Student: The target is a DUF2789 domain-containing protein from bacteria. All structures and outcomes discussed here are computed predictions; none comes from a laboratory measurement.
Target sequence: MDTVIPDFTSLFAQLGLDNDDRAIEQFIDTHKLPANVRIAEAPYWNTSQRLFFEEAITQDAQWAETIEHLDSALHM
Starting nanobody, numbered sequentially along the chain: QVQLQESGGGLVQAGGSLRLSCAVSGITSRISFAYWYRQAPGKQRELVAIISASGKTKYADSAKGRFTISRDNTKNTVYLQMDNLKPEDTAVYYCNAQSGGLSYWGQGTQVTVSS

Structure prediction before any mutation:
């Protein structure tokens, strides 16, 4: 396996959020985004979380993929 | 070694149905979130459906009312029932499953809907 892609459990831990399955489900259900707002632009991130998104999207393809999964889920 | 194997694709006439399966092997933790994506030639990959660990489902607008994602935790398998298929549904369908801190992709199964 040449590429390792973290899951939501890993991403939420990196963000300092509760990362059990129920917490992730609840986060997605309560943090929906309008179509024109990308996840990195969401208003509910603190400074450290926002920096993480900006750096991961530009510099780390593995985190970027997991972040795209979450972005998609937040727009459903 | 974790492997995802999609199956159930093929050629079908418009209005027809297909059931895709995604069998996950080699995991030591249960599947948490799982997804079906699709990608048509020359287009970006798009999310079709999500199922959570508890079985909650979400669908893209293009799939609502026609597609149903489901899971069988005893077989570690995720399904996509596709009804009333349209030529626009033609794409390679990919399963993604999350387990044990990691996310895994299958190799894809071709779905072709003729008019």
The first variant is A53T/K56R/G101S: two substitutions in CDR2 and one in CDR3. How does it compare with the start?

Tutor: It underperforms the start in silico, so the start remains the running best. Lys56 forms a salt bridge with the target's Asp29; Arg56 keeps the positive charge but only grazes Asp29 and Glu25. Thr53 still touches target Asp21, as Ala53 does, and Ser101 keeps the backbone hydrogen bonds of Gly101 to target Asp7 and Ser10. The weakened charge pair may explain the result, though the three changes can't be separated.

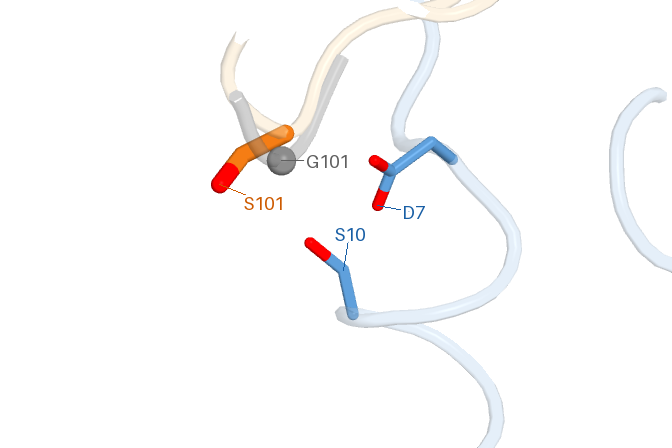
Close-up of G101S, with the old side chain gray, the new one orange and target residues Asp7 and Ser10 blue. Here and below, any dashes link polar atoms that lie close in one sampled model; the description keeps to bonds found in a majority of the models.

Student: Next, from the same start, is F33Y/S54E/G101K, touching CDR1, CDR2 and CDR3. What happens?

Tutor: The variant is predicted to bind worse, and the start stays in place. Phe33 packs against target Phe8, Ile24, Glu25 and Ile28, and Tyr33 keeps all of these but Glu25. Ser54 hydrogen-bonds to target Glu25 through both side chain and backbone; Glu54 loses both bonds and sits near target Asp21. Putting an acid among acids probably hurts. Lys101 retains the backbone bonds made by Gly101.

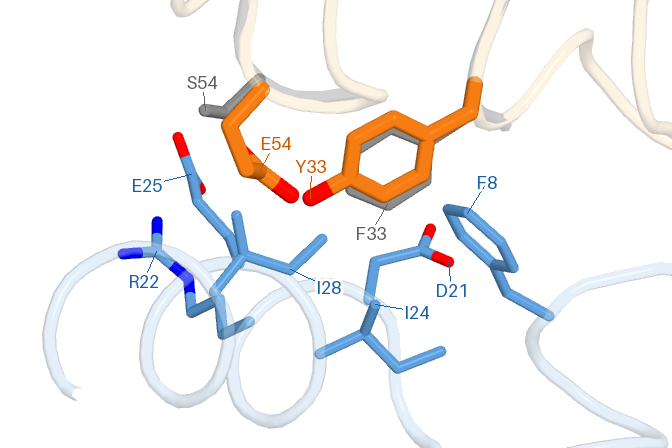
Close-up of F33Y and S54E, with target residues Phe8, Asp21, Arg22, Ile24, Glu25 and Ile28.

Student: F33A/G101F/S103I cuts down the CDR1 aromatic and enlarges two CDR3 residues. How does it fare against the start?

Tutor: It is a far poorer predicted binder, and the start carries on. The model doesn't settle on a way for this variant to bind, so there are no new contacts to read. In the start, Phe33 fills a largely greasy patch, Gly101 bonds to Asp7 and Ser10 through its backbone, and Ser103 pairs with target Ile5 backbone to backbone. Ala33 is too small to replace the phenylalanine's packing, which may contribute, but the blame can't be divided.

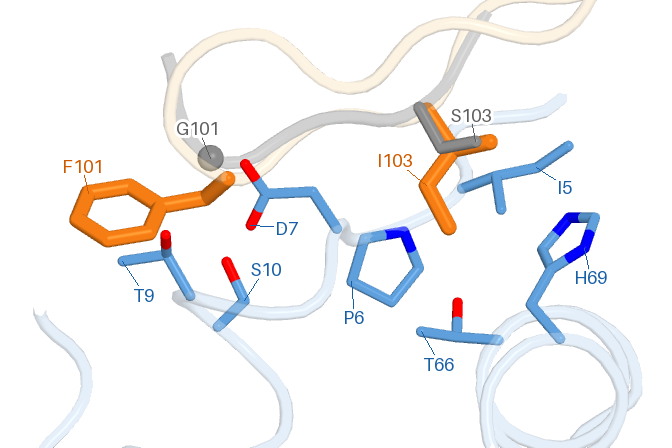
Close-up of G101F and S103I, laid onto the earlier design's pose, with target residues Ile5, Pro6, Asp7, Thr9, Ser10, Thr66 and His69.

Student: Now F33V/K56R/Y59K, again on the start: one CDR1 substitution and two in CDR2. What is the outcome?

Tutor: A large predicted loss, so nothing is carried forward. Val33 holds no lasting contact with the target, where Phe33 packs against four residues. Arg56 rests against target Glu25 but lacks the salt bridge Lys56 makes with Asp29. Position 59 only brushes target Met76 before and after. The likeliest reason is that valine is too small to fill the space left by phenylalanine, although K56R may add to the loss.

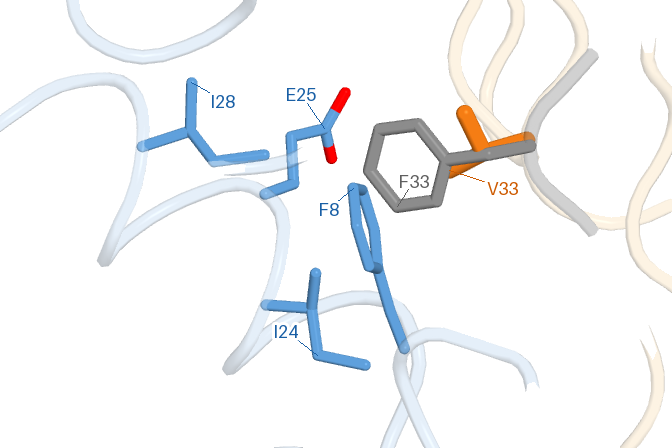
Close-up of F33V, with target residues Phe8, Ile24, Glu25 and Ile28.

Student: F33V returns with two CDR2 substitutions that add positive charge: F33V/A53K/S54R. Does the start keep its place?

Tutor: It does, as this variant is predicted to bind much worse. Val33 now reaches target Phe8, but not Ile24, Glu25 or Ile28. Lys53 still packs against target Asp21. Arg54 swaps serine's hydrogen bonds to Glu25 for a salt bridge with it, yet also lies near the target's Arg22. The lost hydrophobic packing at position 33 is a plausible cause that the new charge pair doesn't offset.

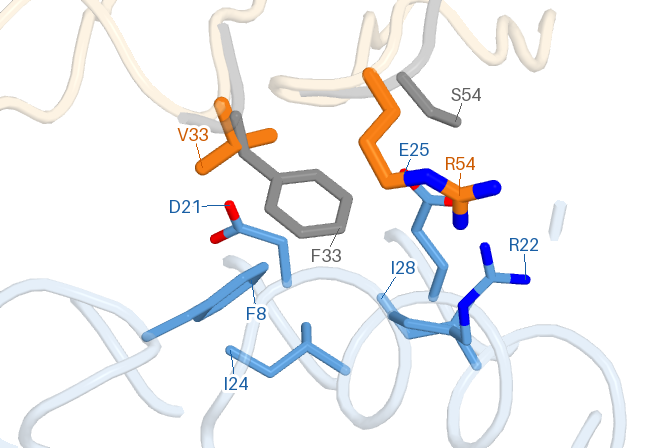
Close-up of S54R and F33V, with target residues Phe8, Asp21, Arg22, Ile24, Glu25 and Ile28.

Student: S32Y/K58L/Y104L puts one substitution in each CDR. How does that compare with the start?

Tutor: Far worse in the predictions, and the start remains the running best. Again the model offers no dependable bound arrangement. Lys58 in the start makes a salt bridge with target Asp29 and packs against Met76. Leucine can't supply that charge, which may matter. Ser32 lies only at the edge of the interface, near Asp7 and Asp21, and Tyr104 has no steady contact, so their part is unclear.

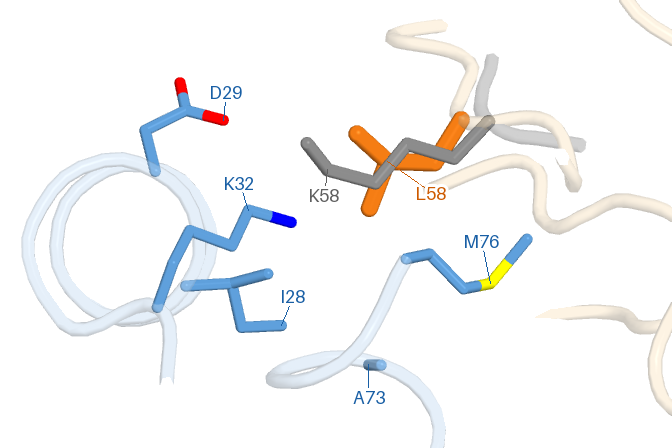
Close-up of K58L, with target residues Ile28, Asp29, Lys32, Ala73 and Met76.

Student: Position 58 changes again, this time with two CDR3 neighbours: K58W/Q98E/G100S. What do the predictions say?

Tutor: This variant outperforms the start, so all three substitutions are carried forward. Trp58 gives up lysine's salt bridge but hydrogen-bonds to target Asp29 and packs against Glu25, Ile28 and Met76. That broader aromatic surface is a likely source of the gain. Glu98 keeps the side-chain hydrogen bond to the backbone of target Phe8, despite sitting near the like-charged Asp7. Residue 100 only skims Asp7 either way. No variant tests the three separately.

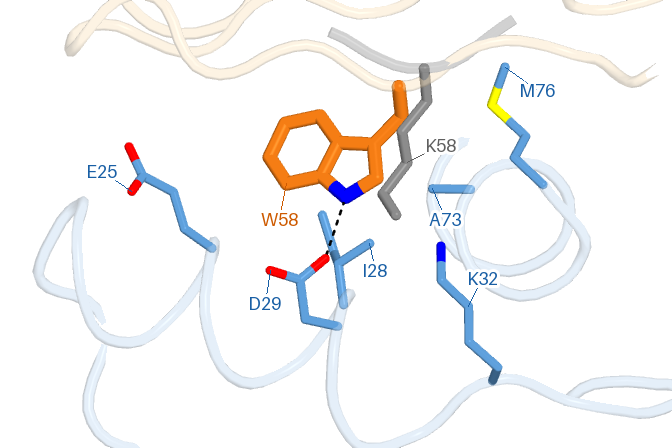
Close-up of K58W, with target residues Glu25, Ile28, Asp29, Lys32, Ala73 and Met76.

Student: From this new running best comes S52R/A53Y/W58N, all in CDR2. What is its outcome?

Tutor: It is a much poorer predicted binder, and Trp58 stays. Asn58 touches only target Met76, losing the packing on Glu25 and Ile28 and the hydrogen bond to Asp29. Arg52 trades serine's hydrogen bond to Glu25 for a salt bridge with Asp29, but lies near the target's Lys32. Tyr53 still packs against Asp21 and adds a backbone hydrogen bond to Glu25. Losing the large aromatic is a reasonable suspect, not a proven one.

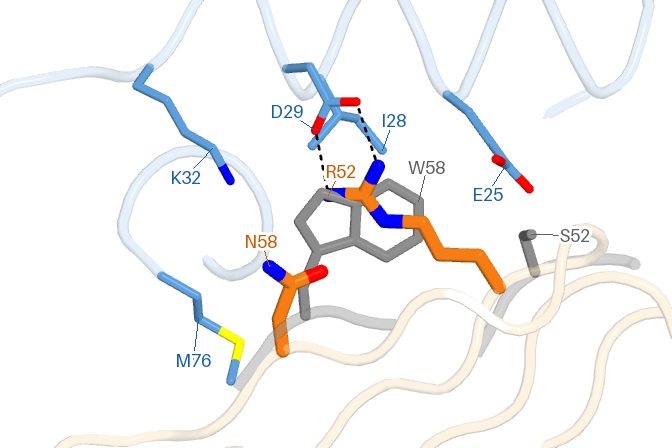
Close-up of W58N and S52R, with target residues Glu25, Ile28, Asp29, Lys32 and Met76.

Student: F33Y/W58R/L102S changes one residue in each CDR of the running best. How does it do?

Tutor: Predicted binding is sharply diminished, and the running best is unchanged. Arg58 forms a salt bridge with target Asp29, a hydrogen bond to the backbone of Glu25 and packing on Ile28, but it loses Met76 and comes close to the target's Lys32. Tyr33 keeps phenylalanine's contacts with Phe8 and Ile24. Leu102 packs against target Val4, whereas the small, polar Ser102 makes only glancing contacts, a likely weakness.

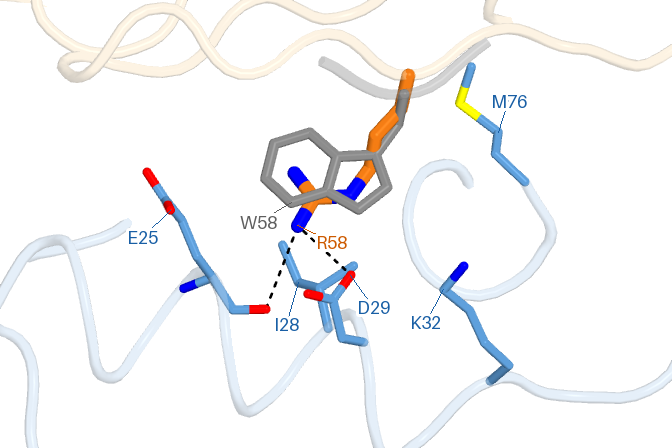
Close-up of W58R, with target residues Glu25, Ile28, Asp29, Lys32 and Met76.

Student: S52R comes back with two CDR3 substitutions: S52R/G101D/L102F. Where does it land?

Tutor: Far below the running best, which stands. The model finds no reliable interface here. In the running best, Ser52 hydrogen-bonds to target Glu25, Gly101 makes backbone bonds to Asp7 and Ser10, and Leu102 packs against Val4. Asp101 would bring a negative charge to a spot beside target Asp7, so repulsion is one possible reason, but the three effects can't be untangled.

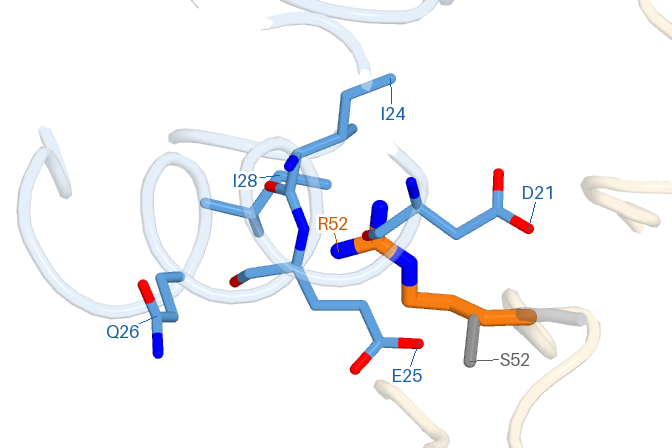
Close-up of S52R, laid onto the earlier design's pose, with target residues Asp21, Ile24, Glu25, Gln26 and Ile28.

Student: R30K/Y59H/S103G spans CDR1, CDR2 and CDR3. How does it compare with the running best?

Tutor: The two are about level in silico, so the running best isn't replaced. Lys30 loses the salt bridge that Arg30 makes with target Asp21. Gly103 keeps the backbone pairing with Ile5 but not the packing on it. Position 59 remains peripheral, near Met76. Elsewhere, Tyr35 gains packing on target His69 and Tyr104 on Val4, which perhaps makes up for the losses.

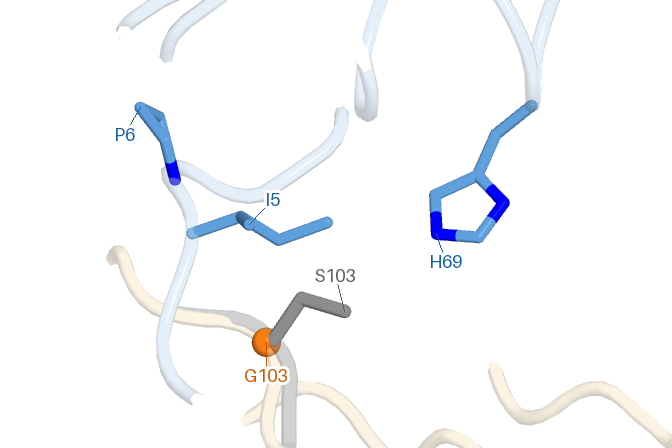
Close-up of S103G, with target residues Ile5, Pro6 and His69.

Student: What about F33Y/S54T/L102M, with one substitution in each CDR?

Tutor: It is predicted to bind worse, so none of it is kept. The contacts don't readily say why. Tyr33 still packs against target Phe8 and Ile24. Thr54 keeps serine's hydrogen bond to Glu25 and adds packing on Asp21, Arg22 and Glu25. Met102 still rests on Val4. One backbone hydrogen bond, from Gly101 to Ser10, disappears. Tyrosine's polar hydroxyl in a greasy patch may cost something, but that is only an inference.

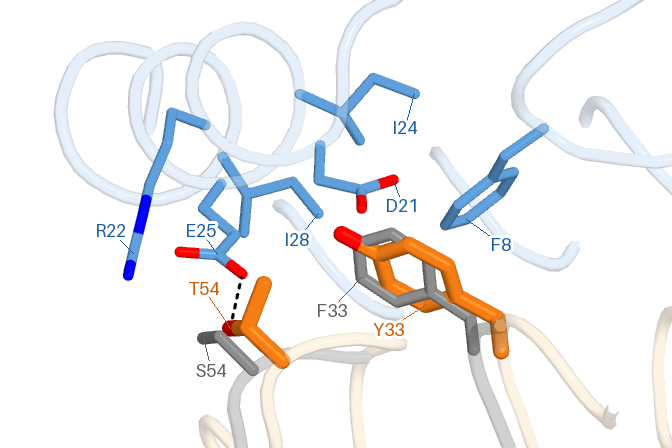
Close-up of F33Y and S54T, with target residues Phe8, Asp21, Arg22, Ile24, Glu25 and Ile28.

Student: F33Y appears once more, in F33Y/A53G/L102S. What is the result against the same running best?

Tutor: Another predicted loss, plain rather than large, and the running best holds. Tyr33 again preserves the packing on target Phe8 and Ile24. Gly53 has no side chain to rest against Asp21, as Ala53 does, and Ser102 merely skims the loop where Leu102 packs against Val4. Tyr35 gains packing on His69. The two shortened side chains probably leave less surface covered.

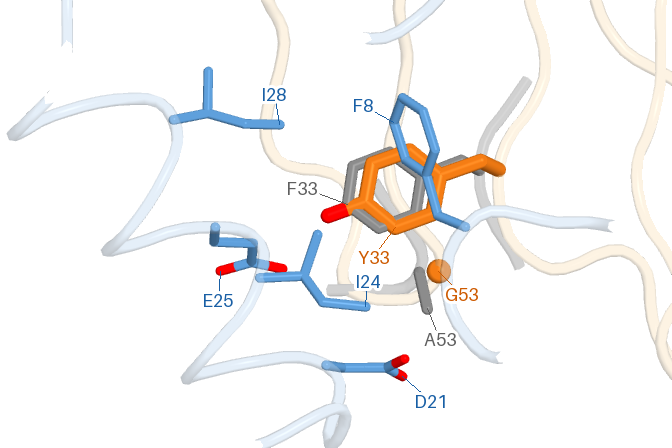
Close-up of F33Y and A53G, with target residues Phe8, Asp21, Ile24, Glu25 and Ile28.

Student: S32M/I50E/L102F puts an acid at a CDR2 position. How does this one fare?

Tutor: Far worse than the running best, which is retained. No trustworthy bound arrangement emerges. Ile50 packs against target Ala73 and Met76, both nonpolar, so a charged glutamate there is a likely problem. Ser32 makes only slight contact with Asp7, and Leu102 packs against Val4; what Met32 and Phe102 contribute is unknown.

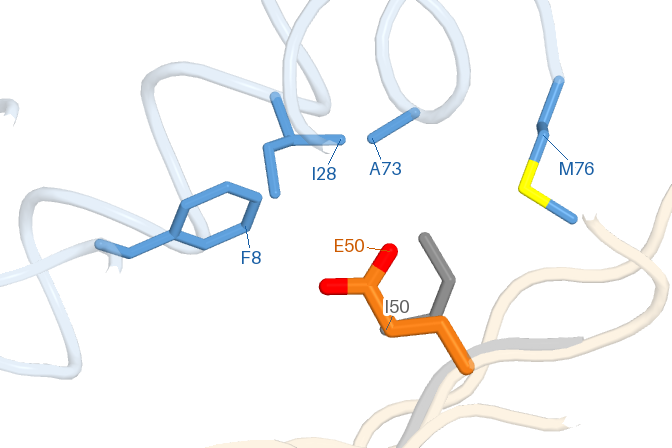
Close-up of I50E, laid onto the earlier design's pose, with target residues Phe8, Ile28, Ala73 and Met76.

Student: S32K/L102W/S103M gives CDR1 a positive charge and CDR3 two larger side chains. What follows?

Tutor: A predicted gain, and all three substitutions join the running best. Lys32 forms a salt bridge with target Asp21 and a hydrogen bond to Thr9, where Ser32 makes little contact. Trp102 extends leucine's packing on Val4 to Ile5 and Pro6. Met103 keeps the backbone pairing with Ile5 and packs against Ile5, Asp7, Phe8 and His69. The added contact in both loops fits the gain, but no single substitution can claim it.

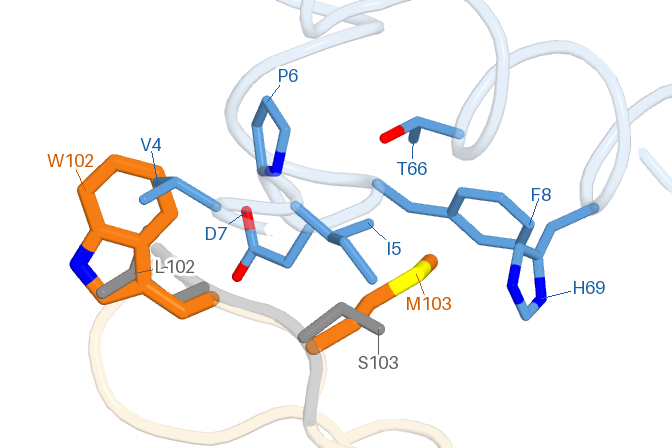
Close-up of S103M and L102W, with target residues Val4, Ile5, Pro6, Asp7, Phe8, Thr66 and His69.

Student: On that new running best, K56H/Y59M/N96K alters two CDR2 residues and one in CDR3. What is predicted?

Tutor: Much weaker binding, so the running best is untouched. His56 still packs against target Glu25 and hydrogen-bonds to Asp29, but the salt bridge from Lys56 is gone. Lys96 keeps asparagine's packing on His69 and adds a hydrogen bond to it. Residue 59 stays marginal. Histidine's weaker positive charge at position 56 may be part of the cause, yet the size of the drop isn't fully explained.

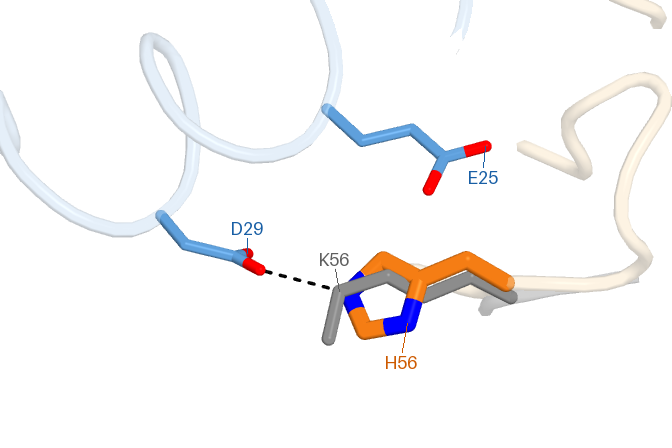
Close-up of K56H, with target residues Glu25 and Asp29.

Student: K32T/K56H/M103N revisits two recently added side chains as well as Lys56. How does it turn out?

Tutor: It underperforms the running best by a wide margin, and Lys32 and Met103 remain. Thr32 loses both the salt bridge to target Asp21 and the hydrogen bond to Thr9. His56 again lacks the salt bridge to Asp29. Asn103 keeps the contacts with Ile5 and hydrogen-bonds to His69, but no longer packs against Asp7, Phe8 or His69. Losing two positive partners for the target's acids is a sensible explanation, with the smaller residue 103 possibly adding to it.

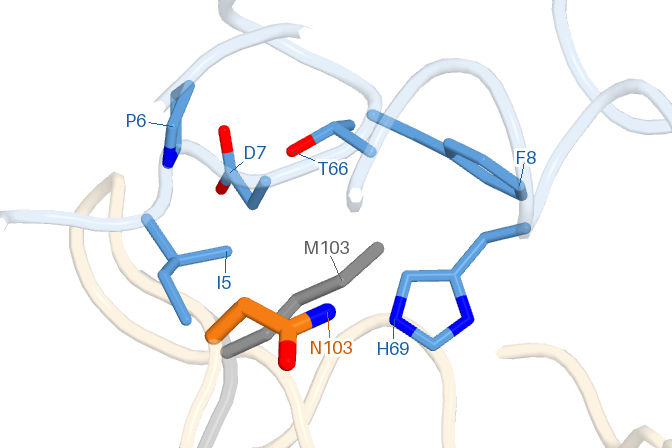
Close-up of M103N, with target residues Ile5, Pro6, Asp7, Phe8, Thr66 and His69.

Student: R30E/E98Y/M103Q reverses one charge and removes another. Does the running best change?

Tutor: No; this is a far poorer predicted binder. Glu30 faces target Asp21, the residue Arg30 pairs with, so repulsion is the likeliest fault. Tyr98 packs against Asp7 and Phe8 and hydrogen-bonds to His69, though it loses glutamate's bond to the backbone of Phe8. Gln103 gains hydrogen bonds to Thr66, His69 and the backbone of Pro6, while giving up methionine's packing on Asp7, Phe8 and His69. New hydrogen bonds don't rescue this combination.

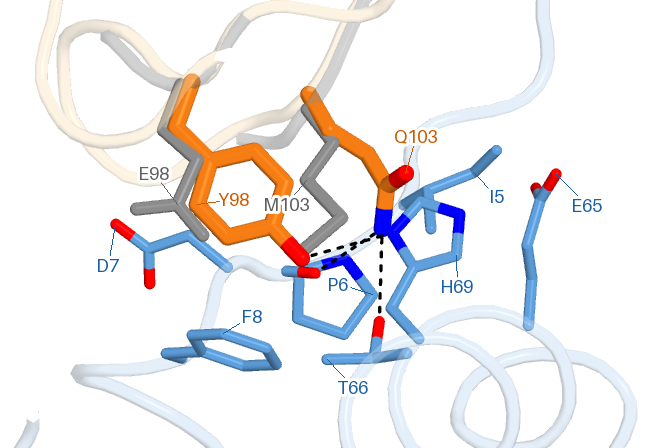
Close-up of M103Q and E98Y, with target residues Ile5, Pro6, Asp7, Phe8, Glu65, Thr66 and His69.

Student: S54N/N96L/W102T makes one substitution in CDR2 and two in CDR3. How does it rank?

Tutor: It outperforms the running best in silico, and all three substitutions are adopted. Asn54 keeps serine's hydrogen bond to target Glu25 and also packs against it. Leu96 still packs against His69. Thr102 gives up tryptophan's contacts with Ile5 and Pro6 but stays on Val4, and Ala53 regains its packing on Asp21. The slightly longer amide at position 54 may help; the shares of the other two are unresolved.

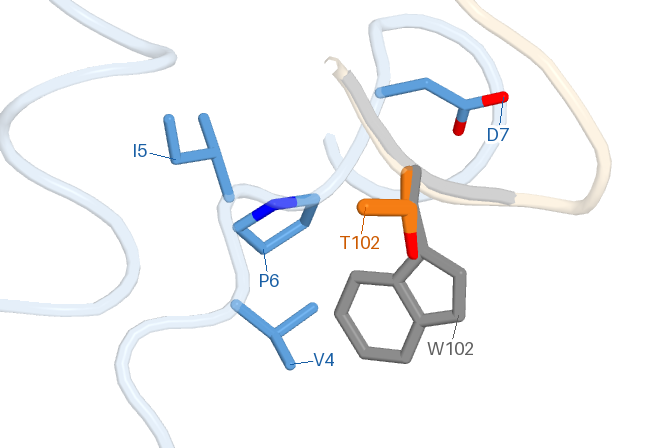
Close-up of W102T, with target residues Val4, Ile5, Pro6 and Asp7.

Student: Which design stands at the end, and how does it differ from the start?

Tutor: That last variant is the overall best, and is predicted to bind far better than the start. It carries S32K/S54N/K58W/N96L/Q98E/G100S/L102T/S103M.
Final nanobody sequence: QVQLQESGGGLVQAGGSLRLSCAVSGITSRIKFAYWYRQAPGKQRELVAIISANGKTWYADSAKGRFTISRDNTKNTVYLQMDNLKPEDTAVYYCLAESSGTMYWGQGTQVTVSS

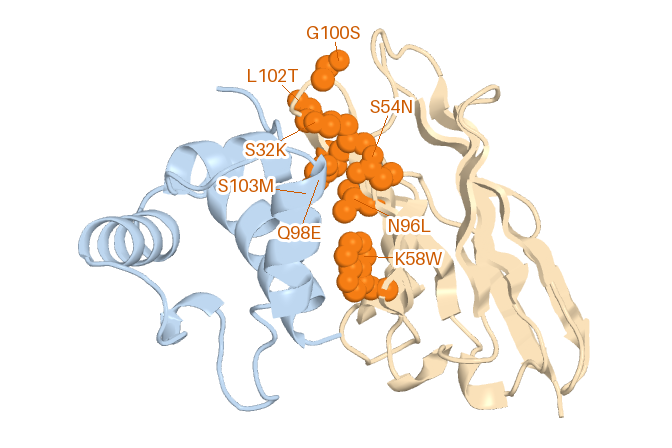
The whole final complex, with the target pale blue, the binder pale orange, and side chains that differ from the start shown as orange spheres.

Student: So what does this target want from a binder?

Tutor: The predictions favor a greasy core ringed by well-placed charge. At binder position 33, keep phenylalanine against target Phe8, Ile24 and Ile28: every variant with alanine, valine or tyrosine there loses, always alongside other changes. Position 50 calls for a nonpolar residue facing Ala73 and Met76. Position 58 favors tryptophan; leucine, asparagine and arginine all appear in losing variants. At 103, methionine is favored for its broad packing, while asparagine and glutamine fall in losing sets.

For charge, lysine at 32 suits Asp21 and lysine at 56 suits Asp29. Arginine and histidine at 56 occur only in losing variants. Position 30 should probably stay positive: R30K comes in a variant that holds level, R30E in one that falls far. Position 54 wants a small polar side chain that reaches Glu25, with asparagine favored.

Avoid adding acids beside Asp21, but don't make that a blanket rule, since Glu98 sits near Asp7 in a winning variant. Be wary of arginine at 52 or 54, and leave Gly101 alone, since all four replacements lose in combination, even where its backbone bonds survive. Position 102 is less settled: tryptophan and then threonine both arrive in winning sets. Because substitutions always came in threes, these are leanings to test one at a time, not proven rules.